Substitutions in a nanobody directed at FliW

The target was flagellar assembly factor FliW from Paenibacillaceae.

Target sequence: MWIETAVLGRIEIAPEQVYLFPKGLPGFEEELRFAILPVEDTGFCYLQSLANAELAFVLINPFSIVPEYEFRLSEEDQLELGIEDQVIVYSIVTLREPFKRSTLNLLAPIVLSPATGSGRQVVLHHNDYGARHPLAAAGEGA

Starting nanobody, numbered sequentially along the chain: EVQLVESGGGLVQAGGSLRLSCVASGITDGLNFMAWYRQPPGNERDWVATILLDRTKYADSVKGRFTVSRDNAKNTLYLQMNSLEPEDTATYYCWDSIRRIWGQGTLVTVSS

Modelled complex:
């Protein structure tokens, strides 16, 4: 299928790259359909709105930064996502200069269900994860 | 406030070269997710090239002729345009995907 993006222009994607977000994202509740667009060999991807070519978020695999990252989905989240199999987890990146000072939001991951084509940003509770976790080791930032 | 200002446009003969610059003021996180667009007279804006961290991507119509690069110390994005053709005539814009802002554009006219 073809989609419009401000970053890459008009591109062809596989339908399996599209996820329905029934409640959108916080601050973007009317944005219901997003595509996952990998940035090859970087470990990053875009979460690209299908309705707004200019709206995209930078995502990273949080397990590549925090290998012990873990959380439980509530029963409500599991039902809304229609989870029957494995999920895919991403964290939204806030960019900084130099780029290694950028942060990822471990408190509110993006959770995707490939089996149902659904996604949700989930706010975690009762944990120590922060919304601005450094991408690089925090030795100089501490 | 963040602004993008393009420059380097002008009149050039077919087969010629130009280098466009996009100076980003107020940006402190680097030019890691940027694109170039162009708008031919009377037409819609077309994607030209993108820089994503250390990766670059190009529209088929400019591949091999155009090169995107950046200098983060100067907060400047570049578009080197070689082997220009009359079909490359357009207003060229830079786009910051993080802040979702456009520059004002710079006009390139390629004469035959």
């Amino acid at each position: 299928m073809w989609i419009e993006t401000a970053v890459l222009g008009r591109i062809e994607i596989a339908p399996e790259q599209v996820y329905l977000f029934p409640k959108g994202l916080p601050g973007f509740e009317e944005e219901l359909r997003f595509a996952i667009l990998p940035v090859e060999d970087t470990g990053f991807c875009y979460l690209q709105s299908l309705a707004n070519a200019e709206l995209a978020f930078v995502l990273i695999n949080p397990f590549s930064i925090v290998p012990e990252y873990e959380f439980r989905l509530s029963e409500e989240d599991q039902l809304e996502l229609g989870i029957e199999d494995q999920v895919i987890v991403y964290s939204i990146v806030t960019l900084r200069e130099p780029f290694k000072r950028s942060t990822l939001n471990l408190l509110a991951p993006i959770v995707l269900s490939p089996a149902t084509g659904s996604g949700r940003q989930v706010v975690l509770h009762h944990n120590d994860y922060g919304a601005r976790h450094p991408l690089a080791a925090a030795g100089e930032g501490a | 406030e963040v602004q993008l200002v393009e420059s380097g446009g002008g009149l050039v003969q077919a087969g010629g070269s130009l280098r466009l610059s996009c100076v980003a003021s107020g940006i402190t996180d680097g030019l890691n997710f940027m694109a170039w667009y162009r708008q031919p007279p009377g037409n819609e804006r077309d994607w030209v090239a993108t820089i994503l961290l250390d990766r670059t991507k190009y529209a088929d119509s400019v591949k091999g002729r155009f090169t995107v690069s950046r200098d983060n110390a100067k907060n400047t994005l570049y578009l080197q345009m070689n082997s220009l053709e009359p079909e490359d005539t357009a207003t060229y814009y830079c786009w910051d995907s993080i802040r979702r802002i456009w520059g004002q554009g710079t006009l390139v006219t390629v004469s035959s």

All structures and binding outcomes were computed predictions, untested by experiment.

Trial 1. Phe33Leu + Thr50Asp + Arg55Gly altered one CDR1 and two CDR2 residues of the starting nanobody, whose placement on the target was too uncertain to assign contacts. The resulting sequence was predicted to bind more loosely. It could not be placed reliably either, so no contacts explained the decline. The start remained the working design.

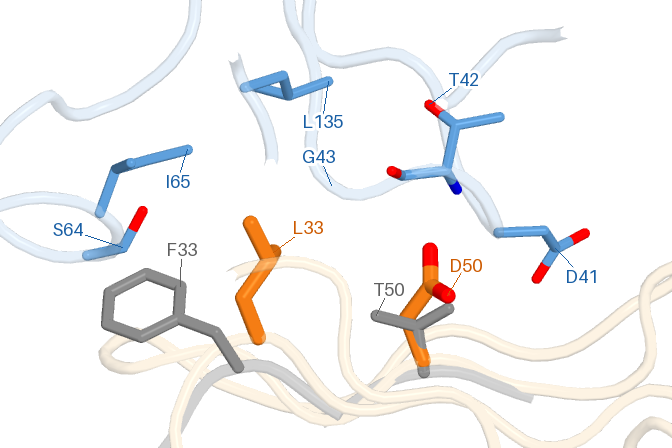
Phe33Leu + Thr50Asp, with the old binder overlaid on the new pose, old side chains in gray, new ones in orange, and target residues including Asp41, Thr42 and Ile65 in blue. Dashes in these pictures mark polar contacts in a single prediction; the discussion ignores those that don't recur across predictions.

Trial 2. Asn32Gln + Phe33Met + Ile98Asn changed two CDR1 residues and one in CDR3, again without known partners. In predicted binding, these substitutions left the nanobody roughly on par with the working design. Its position on the target stayed unresolved, and they were set aside.

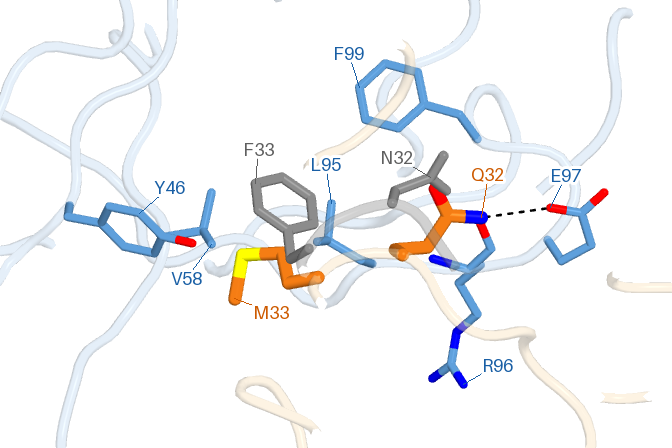
Asn32Gln + Phe33Met with target Tyr46, Val58, Leu95 and Phe99.

Trial 3. Gly30Ser + Asn32Tyr enlarged two CDR1 residues that had no assignable contacts. Against the working design, this variant won on predicted affinity by a wide margin and replaced it. A defined complex emerged, with Tyr32 resting against target Phe99 and Ser30 grazing target Leu95, Arg96 and Glu97. The aromatic pairing plausibly anchored CDR1, although neither substitution was tested alone.

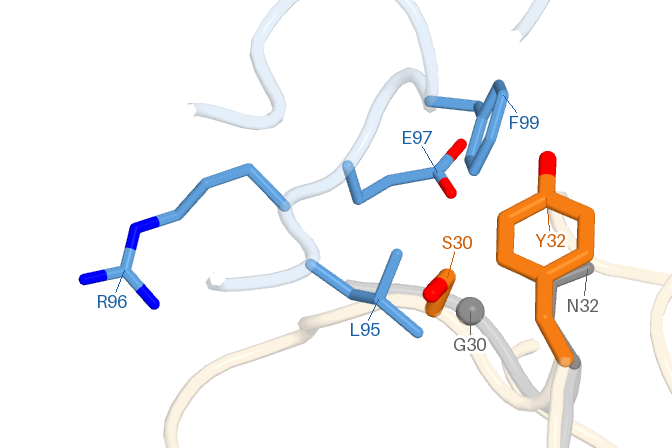
Gly30Ser + Asn32Tyr with target Leu95, Arg96, Glu97 and Phe99.

Trial 4. Asp29Glu + Ser30Gly + Ile98Asn lengthened a CDR1 acid that formed a salt bridge with target Arg96, removed the grazing serine, and replaced a CDR3 residue lying against target Val58 and Leu95. In the model, the set appeared to leave the nanobody far better at binding, and it was carried forward. Glu29 kept the bridge and also packed against target Arg96, Gly30 brushed target Glu97, and Asn98 retained only target Leu95. Binder Leu52 lost target Tyr46, but Tyr32 gained contact with target Leu95 and a hydrogen bond to target Glu97. A closer CDR1 fit probably contributed.

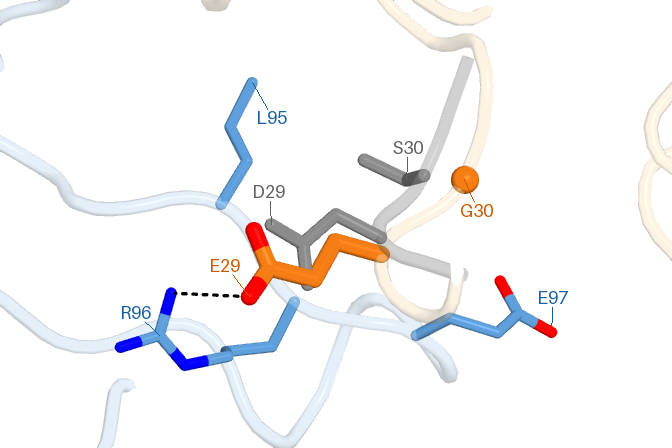
Asp29Glu + Ser30Gly with target Leu95, Arg96 and Glu97.

Trial 5. Thr50Ser + Ser97Asp changed two neighbors of target Val7. In CDR2, Thr50 had touched target Val7 and Leu8 and hydrogen-bonded to the Val7 backbone; in CDR3, Ser97 had hydrogen-bonded to target Tyr46. The new sequence was predicted to bind more tightly and became the working design. Both bonds survived, Ser50 gave up the threonine's packing, and Asp97 added packing against target Tyr46. Binder Glu29 traded its salt bridge for hydrogen bonds to the backbone of target Glu97, while Tyr32 bonded to that of target Arg96. The benefit may therefore have been partly indirect.

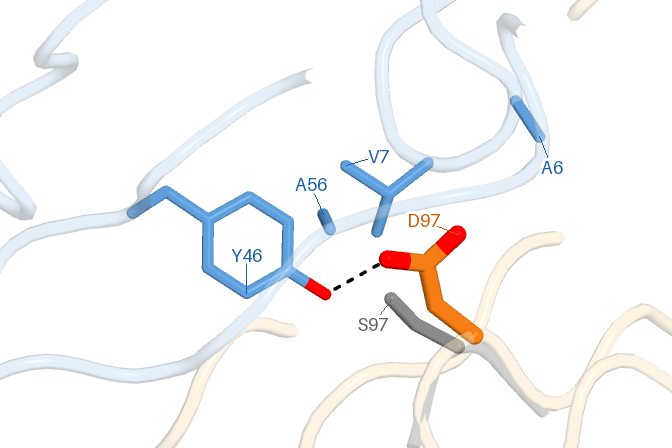
Ser97Asp with target Ala6, Val7, Tyr46 and Ala56.

Trial 6. Leu52Tyr + Asp97Phe replaced a CDR2 leucine touching target Val7, Leu8 and Val39, and the aspartate bonded to target Tyr46. For predicted binding, the pair made the nanobody far inferior to the working design. Tyr52 lost target Val7. Phe97 additionally reached target Ala56, Phe57 and Val58 but could not keep the hydrogen bond, and Glu29 swapped its backbone bonds for the earlier salt bridge. Added hydrophobic contact apparently did not repay these losses.

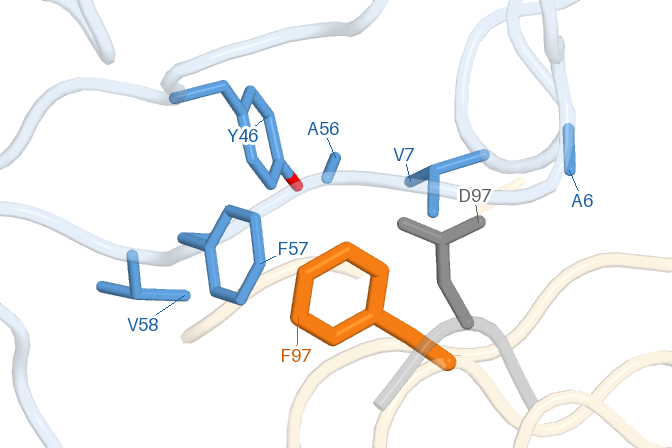
Asp97Phe with target Val7, Tyr46, Ala56, Phe57 and Val58.

Trial 7. Glu29Asp + Asp97Ser reverted the residues bonded to target Glu97 and Tyr46, respectively. The variant roughly tied on computed affinity with the working design, which was retained. Asp29 formed a salt bridge with target Arg96 in place of the backbone bonds, and Ser97 still bonded to target Tyr46. Either acid at position 29 and either small polar residue at 97 seemed workable, though opposing effects could have canceled.

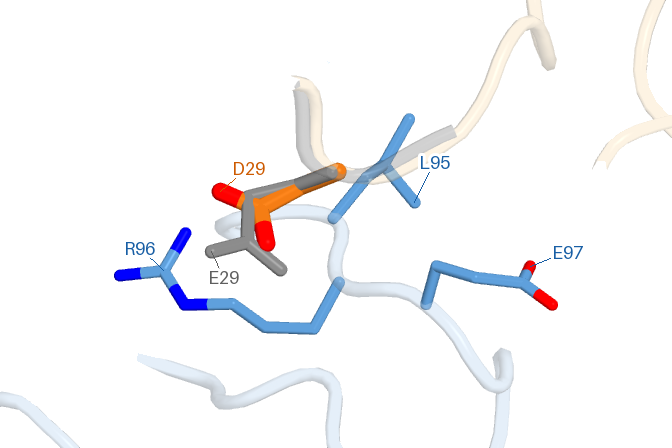
Glu29Asp with target Leu95, Arg96 and Glu97.

Trial 8. Asp97Phe + Arg100Gln altered CDR3, where Asp97 had met target Val7 and Tyr46, and Arg100 had lain against target Phe28, Glu54 and Leu55. In the model, the pair appeared to leave the nanobody much worse at binding. No dependable complex remained to explain why, although a second setback involving Phe97 suggested that a ring was unwelcome there.

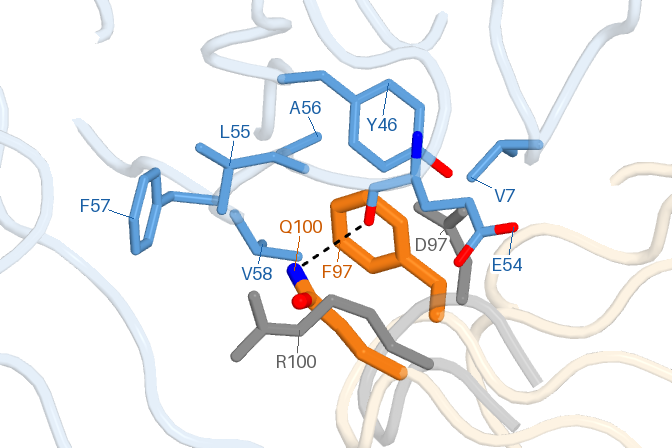
Asp97Phe + Arg100Gln with target Val7, Tyr46, Glu54 and Leu55.

Trial 9. Tyr32Leu + Ser50Thr + Asp97Gln involved all three CDRs. Tyr32 had packed against target Leu95, Arg96 and Phe99 while hydrogen-bonding along that segment; Ser50 and Asp97 had bonded to target Val7 and Tyr46. The sequence containing these substitutions was predicted to bind far more loosely. Leu32 stayed against the target loop but lost the hydrogen bonds and target Phe99. Thr50 kept its bond, whereas Gln97 switched to the backbone of target Glu54. Since threonine had served in earlier working designs, the other two substitutions were likelier causes.

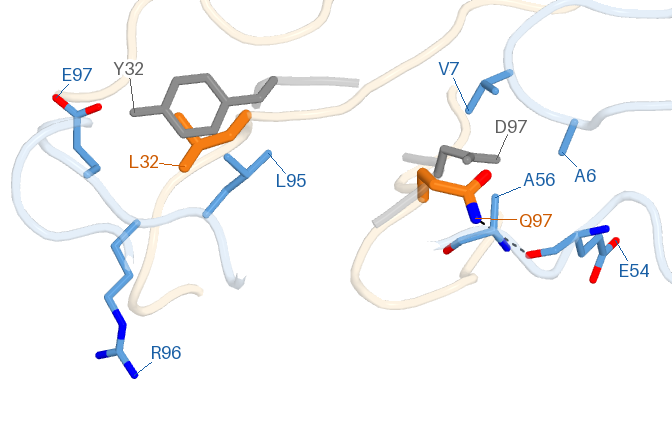
Tyr32Leu + Asp97Gln with target Val7, Glu54, Leu95, Arg96 and Glu97.

Trial 10. Glu29Leu + Leu52Val + Arg55Ile removed the acid bonded to target Glu97, shortened the leucine beside target Val7, Leu8 and Val39, and replaced a CDR2 arginine that paired with target Asp41 and bonded to the target Glu40 backbone. Against the working design, the variant lost heavily on predicted affinity. Leu29 and Ile55 only skimmed the target, and Val52 kept just target Val39. Aliphatic side chains could not supply the lost polar interactions, which probably compounded valine's shorter reach.

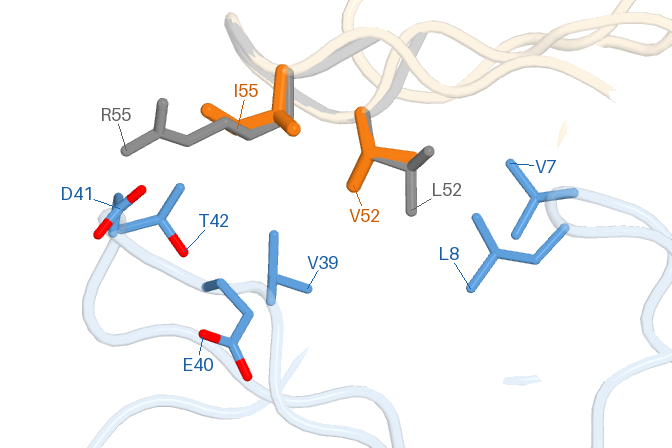
Leu52Val + Arg55Ile with target Val7, Leu8, Val39, Glu40 and Asp41.

Trial 11. Arg55Tyr + Arg100Trp put aromatic rings in place of the arginines contacting target Asp41 and Glu54, respectively. The model indicated that this left the nanobody far worse at binding. Tyr55 lay against target Val39 and Glu40 without the salt bridge or backbone bond. Trp100 kept target Phe28 and Leu55 but exchanged target Glu54 for Phe57. Positive charge near these target acids may have mattered more than aromatic surface.

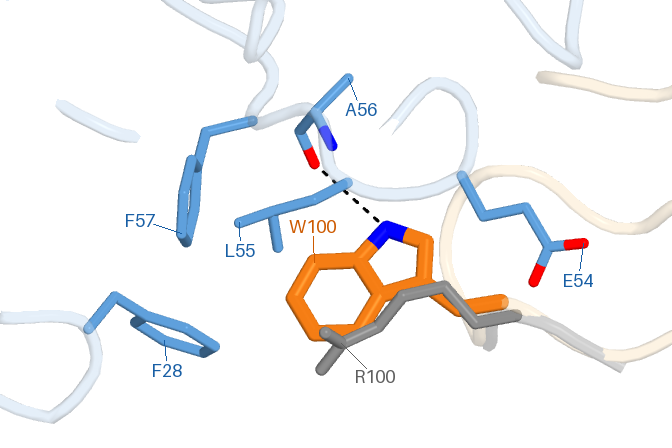
Arg100Trp with target Phe28, Glu54, Leu55 and Phe57.

Trial 12. Phe33Val + Leu53Phe + Trp95Tyr resized one hydrophobic residue in each CDR. Phe33 had touched target Val39, Tyr46, Val58 and Leu95; Leu53, target Thr42, Phe44 and Phe99; and Trp95, target Ala6 and Glu54. In terms of predicted binding, the set made the nanobody inferior to the working design. Val33 reached only target Val7 and Tyr46, Phe53 left target Thr42 for Val58 and Leu95, and Tyr95 kept the tryptophan's partners. The ring at 53 may have partly compensated for the one removed from 33.

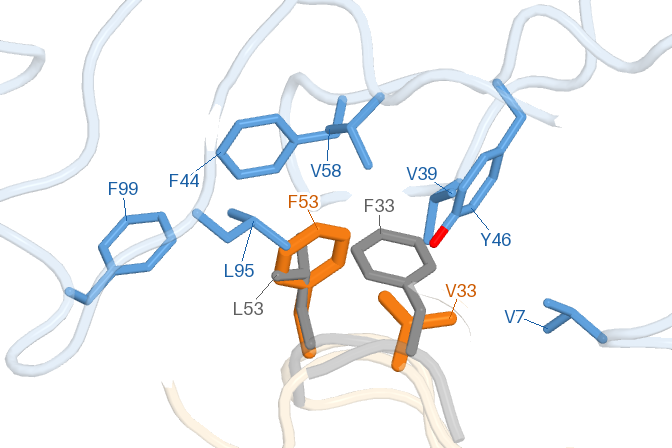
Phe33Val + Leu53Phe with target Val39, Phe44, Tyr46, Val58, Leu95 and Phe99.

Trial 13. Asp97Ile + Arg100Phe made CDR3 more hydrophobic where it had met target Val7, Tyr46, Phe28, Glu54 and Leu55. This sequence was predicted to bind much more loosely. Its placement was too uncertain to reveal contacts, but losing the hydrogen bond to target Tyr46 and the charge near target Glu54 were plausible causes.

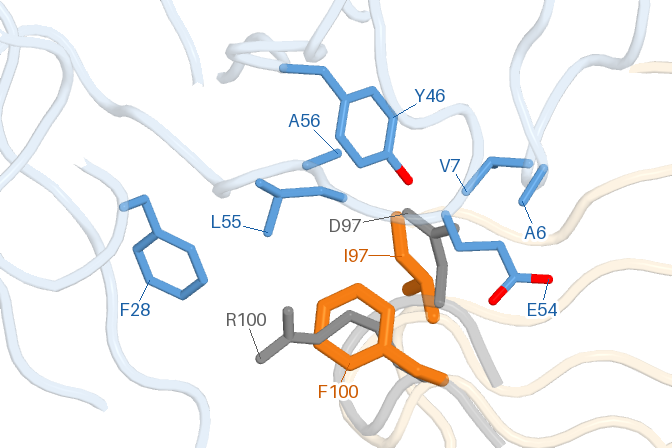
Asp97Ile + Arg100Phe with target Val7, Phe28, Tyr46, Glu54 and Leu55.

Trial 14. Tyr32Ser + Ser50Phe removed the CDR1 ring beside target Phe99 and enlarged the CDR2 serine bonded to target Val7. In computed binding, the pair made the nanobody greatly inferior to the working design. No reliable arrangement emerged; a lost anchor, crowding near target Val7, or both could have been responsible.

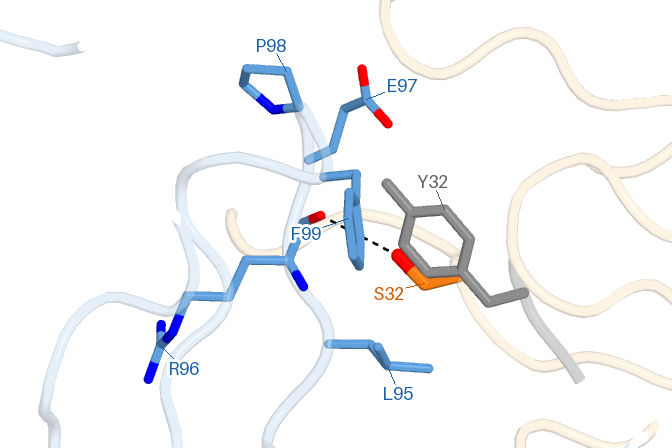
Tyr32Ser with target Leu95 through Phe99.

Trial 15. Glu29Ile + Trp95His replaced the CDR1 acid engaging target Arg96 and Glu97 and the CDR3 ring against target Ala6 and Glu54. Against the working design, the variant lost by a wide margin on predicted affinity. New contacts could not be assigned. The result echoed the loss involving Leu29, although the smaller, more polar His95 might also have contributed.

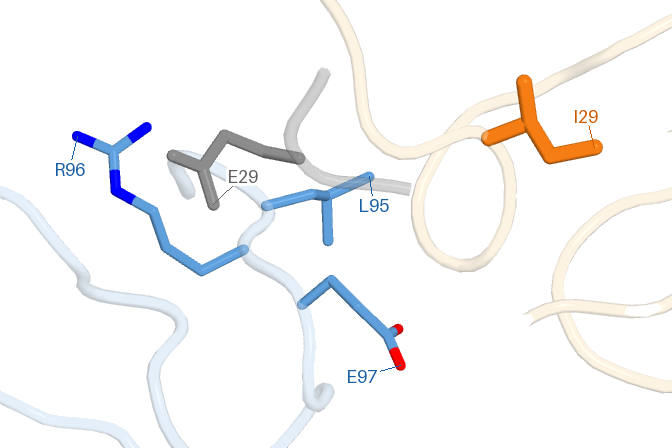
Glu29Ile, with the variant overlaid on the earlier design's pose, beside target Leu95, Arg96 and Glu97.

The best design was that of trial 5, which carried Asp29Glu + Asn32Tyr + Thr50Ser + Ser97Asp + Ile98Asn. It had a confidently modeled interface and was predicted to bind far better than the start.

Final sequence: EVQLVESGGGLVQAGGSLRLSCVASGITEGLYFMAWYRQPPGNERDWVASILLDRTKYADSVKGRFTVSRDNAKNTLYLQMNSLEPEDTATYYCWDDNRRIWGQGTLVTVSS

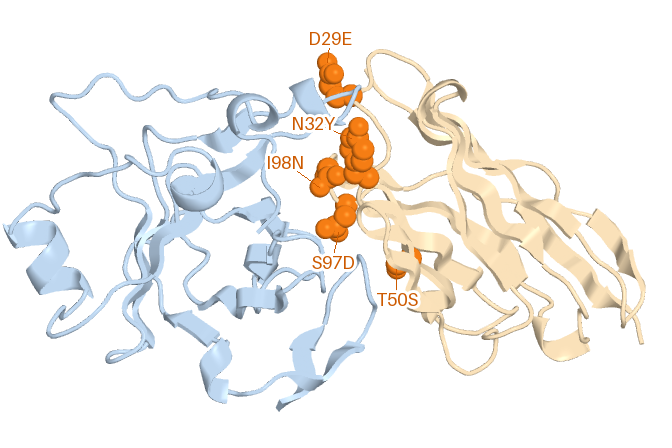
The final complex, with the target in pale blue, the binder in pale orange, and side chains differing from the start as orange spheres.

The predictions favored a binder that combined hydrophobic packing with well-placed polar groups. In CDR1, this meant an acid at 29 and tyrosine at 32 against target Leu95 to Phe99, with phenylalanine at 33 over target Val39, Tyr46 and Val58. In CDR2, it meant a small hydroxyl residue at 50, leucines at 52 and 53, and arginine at 55 facing target Asp41. In CDR3, it meant a large aromatic at 95, a small hydrogen-bonding residue at 97 for target Tyr46, and arginine at 100 near target Glu54. Framework Tyr37, Trp47 and Trp102, never varied, added hydrogen bonds to target Thr5 to Val7 and Glu54.

Because substitutions always came in groups, these individual preferences remained inferences. The patterns to avoid were removing the rings at binder positions 32 and 33, adding bulk at 50 or 97, and trading the charged residues at 29, 55 and 100 for hydrophobic ones.